Engineer: The target is a bacterial DUF721 domain-containing protein, or possibly one domain of it: MSWNSFKNLAKQKTYQSHTWRQAKDSLVIEHANKLLLQMLGDQAENKAQVIYFKNKILTIAVLSDEVLARLTEDKEVFIAAINEHWQQSLVTDLHFLS

The starting binder is a nanobody, numbered sequentially rather than by an antibody scheme: QVQLVESGGGLVQAGGSLRLSCAASRRHSLLAVMAWFRQAPGKEREFVAKINLEDGSTTYGDSVKGRFTISRDNAEYLVYLQMDSLKPEDTAVYYCAAGHNPNAPPSVGGFSYWGQGTQVTVSS

Where do they meet?

Analyst: On a largely helical surface of the target, where Leu35, Met39, Val77, Phe78, Ala80 and Ala81 lie among polar residues such as Gln38, Asp74 and Glu84. The binder's Leu30, in CDR1, rests against Gln38, Met39, Val77, Phe78 and Ala81. In CDR3, His100 covers Ala80, Ala81 and Glu84, and both its backbone and Ser112 hydrogen-bond to Glu84. All structures here are models, and every binding effect is computed from them rather than measured.

Engineer: Take that design as the reference, to be replaced whenever a candidate beats it. What does p.Leu30Met/p.Tyr113His do?

Analyst: It is predicted to impair binding. The model cannot place this candidate reliably. Methionine may fill leucine's hydrophobic niche less snugly, but CDR3's Tyr113, which grazes the target's Val77 and Ala80, changes too, so the cause is unresolved.

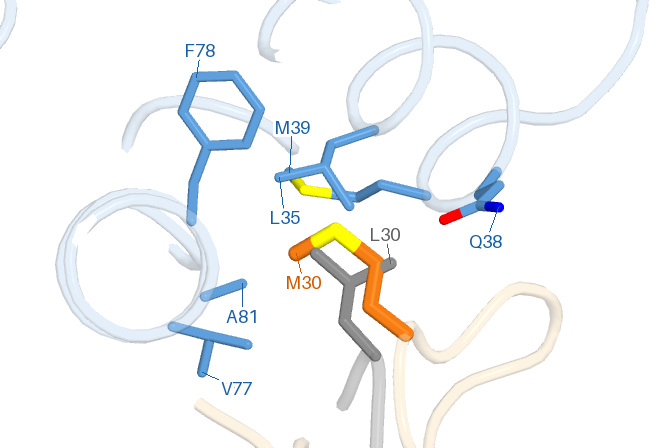
The p.Leu30Met change near Met39, Val77 and Phe78, with the old side chain gray, the new one orange and target residues blue. The close-ups each come from a single predicted structure, whose polar contacts are dashed; some don't hold up in repeat predictions, and the text doesn't count them.

Engineer: And p.Leu30Tyr/p.Asn101Ser?

Analyst: Predicted affinity decreases, with no dependable pose. Tyrosine brings a large ring and a hydroxyl to a mostly nonpolar spot, which could be awkward. The binder's Asn101, in CDR3, only brushes Glu84 and Gln87, though its replacement may also matter.

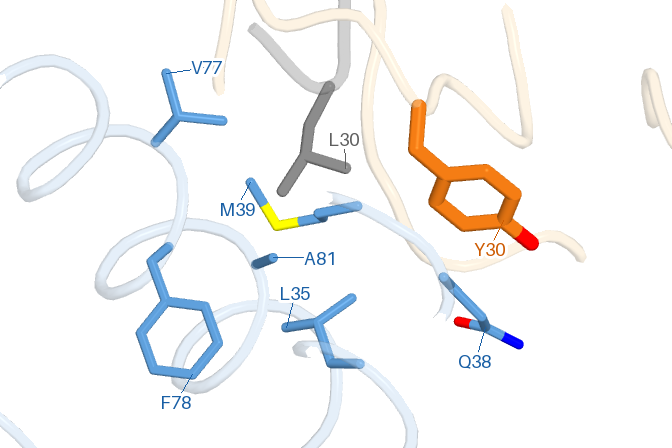
The p.Leu30Tyr change beside the target's Met39, Val77 and Phe78.

Engineer: What about p.Gly99Tyr/p.Tyr113His?

Analyst: This candidate is less likely to bind, by the model, and its placement is uncertain. The binder's Gly99 lies just within reach of Glu84. A ring there might crowd CDR3 or restrict its backbone, but that cannot be separated from the change at 113.

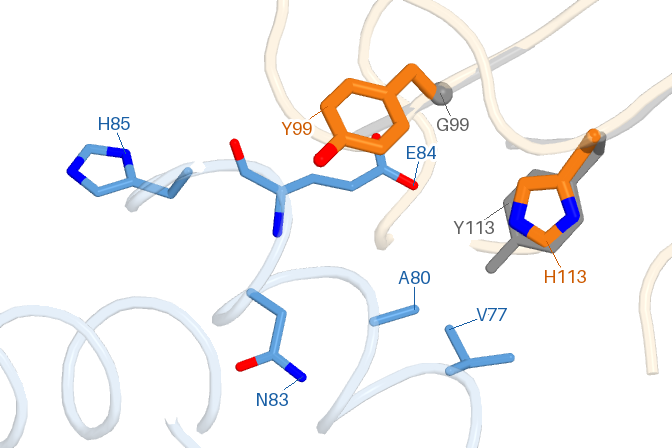
The p.Gly99Tyr/p.Tyr113His candidate laid onto the reference pose, near Val77, Ala80 and Glu84.

Engineer: How does p.Ser29Pro/p.Gly110Arg fare?

Analyst: Predicted affinity increases, and this becomes the reference. The binder's Ser29 has no steady contact, whereas Pro29 leans on Met39 and hydrogen-bonds to Gln38 through its backbone. In CDR3, Gly110 only skims Glu84, while Arg110 reaches Gln87, lying against it and forming a hydrogen bond. The binder's His28 also gains Met39, and Ser112 adds a backbone bond to Glu84. Proline may steady CDR1 while arginine extends the interface, but their shares are unknown.

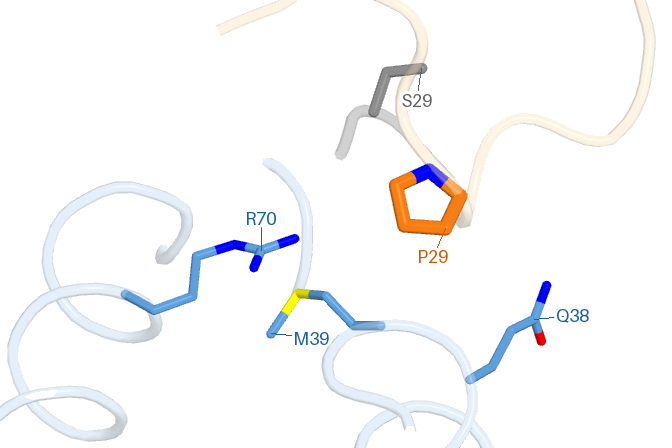
The p.Ser29Pro change near Gln38 and Met39, with the old binder laid onto the new pose.

Engineer: What happens with p.Tyr113Asn?

Analyst: It is predicted to be damaging. Asparagine keeps a faint touch on Val77 but not Ala80. The binder's Leu30, Leu31 and His100 gain some nonpolar contact, yet His100 and Ser112 lose their hydrogen bonds to Glu84. This suggests that tyrosine helps position CDR3 despite hardly meeting the target.

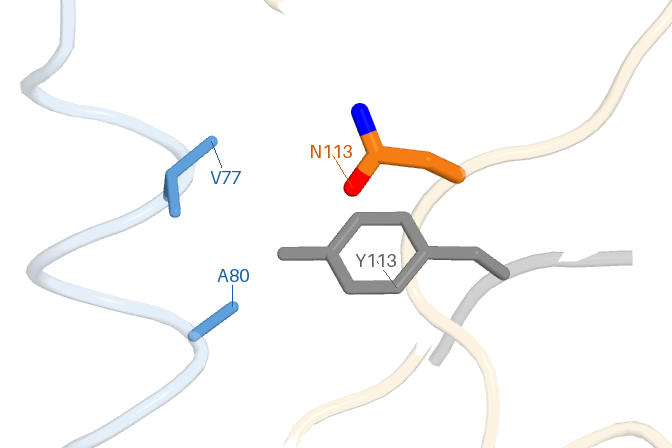
The p.Tyr113Asn change beside the target's Val77 and Ala80.

Engineer: And p.Leu30Val/p.Asn101Asp?

Analyst: Predicted affinity decreases sharply, and no convincing complex emerges. In this reference Leu30 nestles among Leu35, Gln38, Met39 and Phe78. Valine may be too short to reach them, and aspartate puts a negative charge near the target's Glu84. Either could hurt.

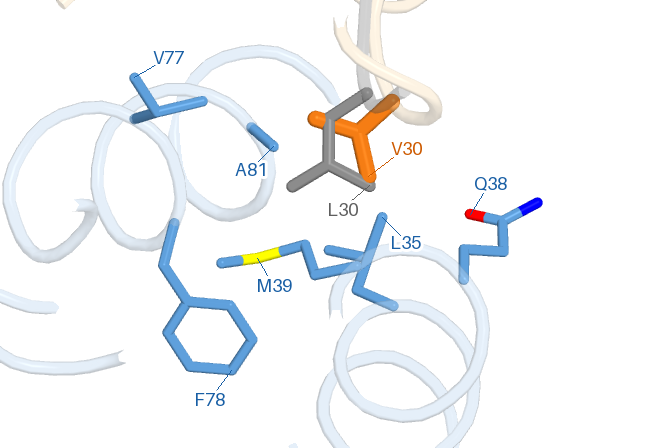
The p.Leu30Val change facing the target's Leu35, Met39 and Phe78.

Engineer: What does p.Leu30Phe do on its own?

Analyst: It is predicted to impair binding severely. The model finds no trustworthy pose, and here the loss belongs to position 30 alone. Phenylalanine is hydrophobic too, so the likely problem is shape: a broad, rigid ring may not fit where leucine's branched tip does.

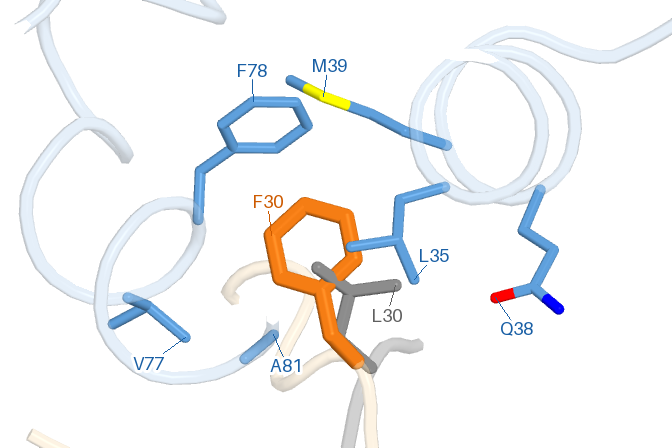
The p.Leu30Phe change among the target's Leu35, Met39 and Phe78.

Engineer: How about p.His28Asn/p.Leu30Gln?

Analyst: By the model, it is much less likely to bind, and it has no reliable placement. The binder's His28, in CDR1, touches Met39 and Val77 and hydrogen-bonds to Asp74. Asparagine removes that ring while glutamine puts an amide into leucine's niche, so together they plausibly weaken CDR1's nonpolar face.

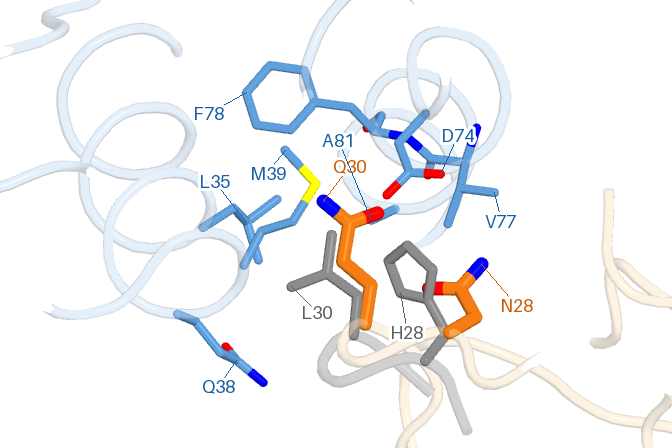
The p.His28Asn/p.Leu30Gln candidate laid onto the reference pose, near Met39, Asp74, Val77 and Phe78.

Engineer: And p.Leu30Ile/p.Tyr113Arg?

Analyst: The pair is predicted to be highly damaging, leaving the pose unresolved. Isoleucine matches leucine's size but branches nearer the backbone, which may spoil the fit. Arginine replaces a ring with a flexible, charged chain beside the nonpolar Val77 and Ala80. Neither can be blamed alone.

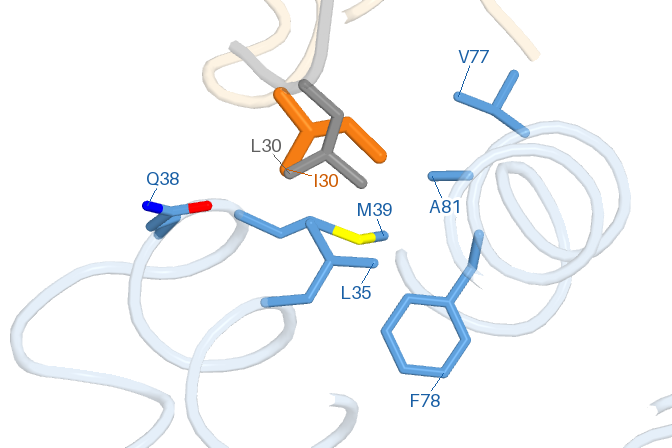
The p.Leu30Ile change near the target's Leu35, Met39 and Phe78.

Engineer: What comes of p.Tyr113Trp?

Analyst: A large decrease in predicted affinity. The model no longer settles on a pose, which tyrosine's slight contacts with Val77 and Ala80 do not explain. Since both asparagine and tryptophan fare worse, CDR3 may depend on tyrosine's particular size and shape.

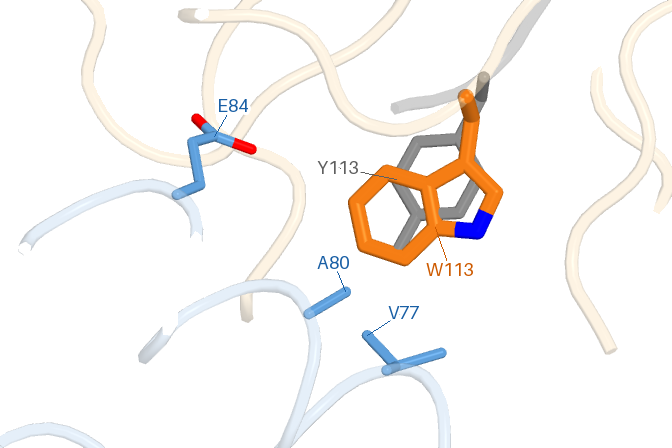
The p.Tyr113Trp change near the target's Val77, Ala80 and Glu84.

Engineer: What about p.His28Tyr?

Analyst: It is predicted to be advantageous, and is carried forward. Tyr28 stays against Val77 but gives up histidine's Met39 contact and its hydrogen bond to Asp74. The binder's Leu30 gains Ala81, while Pro29 loses Met39. The larger ring may suit Val77 better, although the contacts alone do not account for the gain.

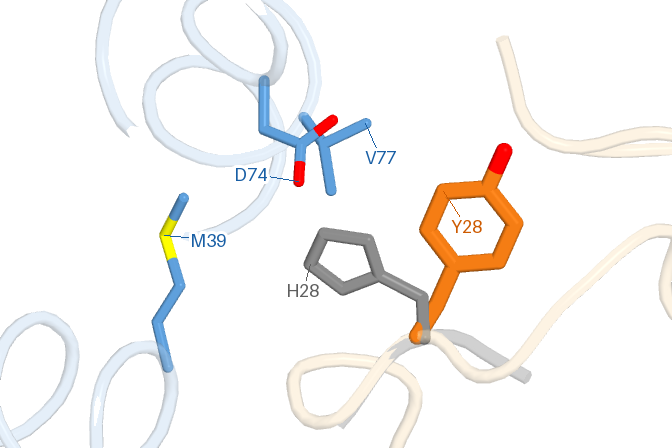
The p.His28Tyr change with the target's Met39, Asp74 and Val77.

Engineer: And p.Gly99His/p.Arg110His?

Analyst: This one is predicted to impair binding greatly, with no credible pose. Gly99 and Arg110 make only glancing contact in this reference, both with Glu84 and the arginine with Gln87 too. Histidine may crowd position 99, or lack the reach and steady positive charge for position 110.

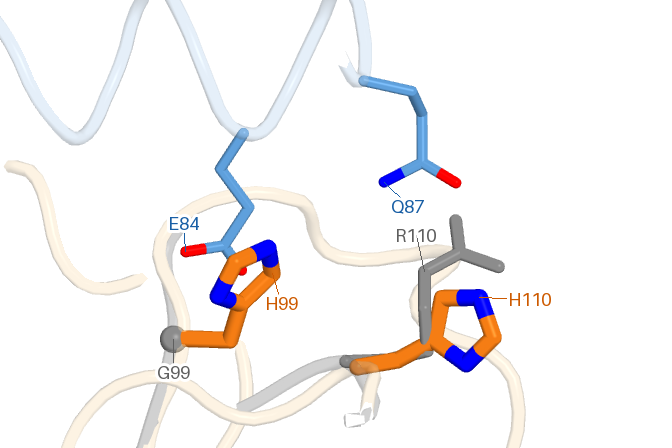
The p.Gly99His/p.Arg110His candidate laid onto the reference pose, near Glu84 and Gln87.

Engineer: How does p.His100Phe/p.Pro106Ile compare?

Analyst: It is far more likely to bind, by the model, and takes over as the reference. Phe100 keeps histidine's contacts with Ala80, Ala81 and Glu84 and adds Val77, though the backbone hydrogen bond goes. A nonpolar ring should suit the flat patch those alanines offer. The binder's Arg110 now forms a salt bridge with Glu84 and lies along Gln87, while Leu30 loses Ala81 and Ser112 loses a bond to Glu84. CDR3 position 106 has no steady target contact before or after, but isoleucine could reshape the loop, so the credit stays with the pair.

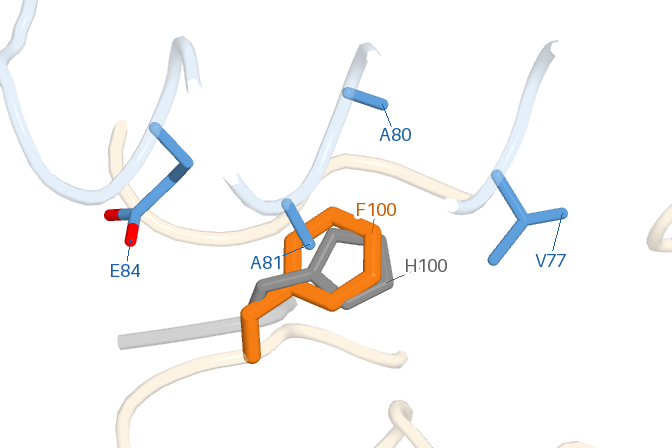
The p.His100Phe change against the target's Val77, Ala80, Ala81 and Glu84.

Engineer: What about p.Arg26Tyr/p.Arg110Ile?

Analyst: Predicted affinity decreases steeply, and the binder's position becomes uncertain. In the reference, CDR1's Arg26 forms salt bridges with the target's Glu73 and Asp74, and Arg110 pairs with Glu84. Neutral replacements cannot do that, so the candidate probably loses charge pairing at both ends of the site.

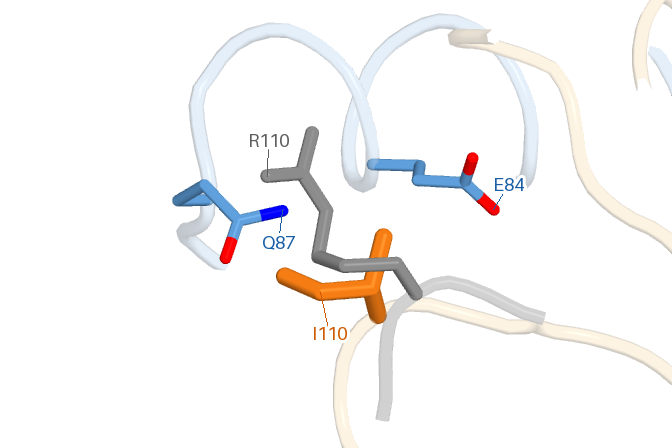
The p.Arg110Ile change beside the target's Glu84 and Gln87.

Engineer: And p.Pro29Lys/p.Phe100Met?

Analyst: That combination is predicted to be very damaging. No well-defined complex appears. In this reference Pro29 again touches Met39 and bonds to Gln38, while Phe100 spans the alanine patch. Both rings give way to flexible chains, which may loosen either loop's fit.

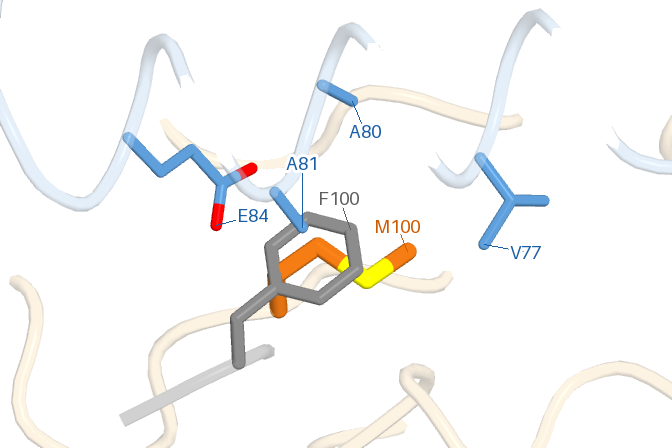
The p.Phe100Met change near the target's Val77, Ala80, Ala81 and Glu84.

Engineer: What does p.Pro29Ile do?

Analyst: The model makes it less likely to bind. Isoleucine still meets Met39, but the backbone hydrogen bond to Gln38 disappears, and the binder's Leu30 loses Leu35. Proline therefore seems to supply a useful backbone shape as well as a nonpolar surface.

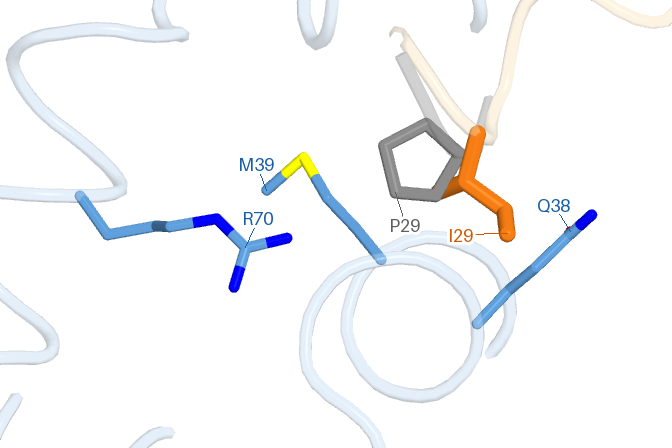
The p.Pro29Ile change beside the target's Gln38 and Met39.

Engineer: And p.Asn101Leu?

Analyst: Predicted affinity decreases substantially. Where asparagine only grazes Glu84, leucine presses against it and the target's His85, and the binder's Phe100 and Ser112 gain hydrogen bonds to Glu84. However, Arg110 loses its salt bridge. That pairing may be worth more than the additions, and leucine may sit poorly among polar neighbors.

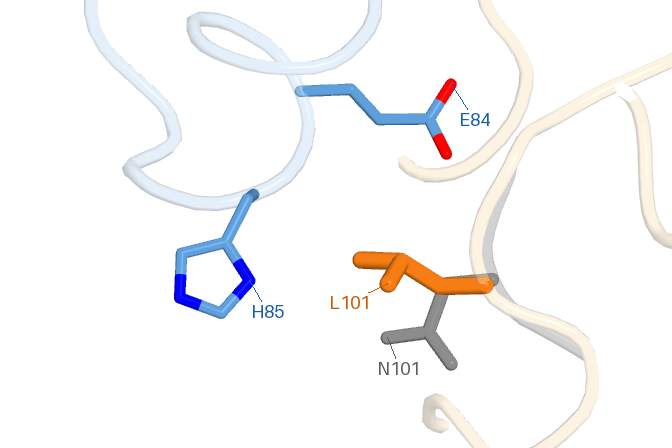
The p.Asn101Leu change next to the target's Glu84 and His85.

Engineer: Which design comes out best overall?

Analyst: The one carrying p.His28Tyr/p.Ser29Pro/p.His100Phe/p.Pro106Ile/p.Gly110Arg. It is far more likely to bind than the start, by the model, and its interface is predicted with confidence.

Its sequence is: QVQLVESGGGLVQAGGSLRLSCAASRRYPLLAVMAWFRQAPGKEREFVAKINLEDGSTTYGDSVKGRFTISRDNAEYLVYLQMDSLKPEDTAVYYCAAGFNPNAPISVGRFSYWGQGTQVTVSS

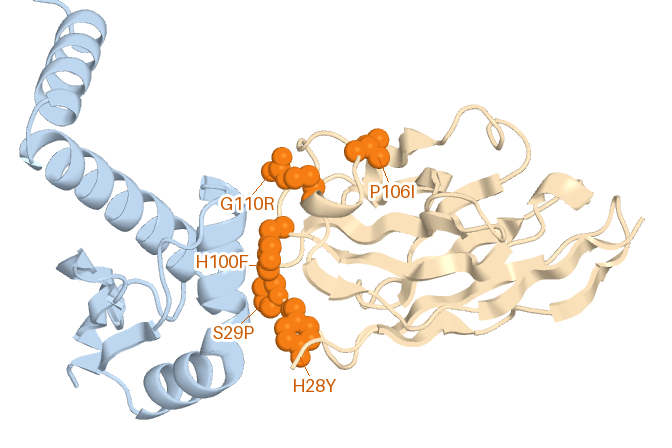
The whole final complex, with the target pale blue, the binder pale orange and side chains that differ from the start as orange spheres.

Engineer: So what does this target want from a binder?

Analyst: The predictions favor a closely fitted hydrophobic center flanked by positive charges. The binder's Leu30 fills the niche formed by Leu35, Gln38, Met39, Val77 and Phe78. Every candidate replacing it fares worse, though only phenylalanine is tested alone. Tyr28 supplies a ring against Val77, and Pro29 a rigid backbone that bonds to Gln38. Phe100, introduced together with Ile106, lays a nonpolar ring across Val77, Ala80 and Ala81. At the edges, Arg26 pairs with Glu73 and Asp74, and Arg110 with Glu84.

The predictions also favor keeping the binder's Asn101 and Tyr113, and more tentatively Gly99, despite their slight contacts. They argue against reshaping position 30, removing both arginines, or adding contacts at the expense of the salt bridge to the target's Glu84.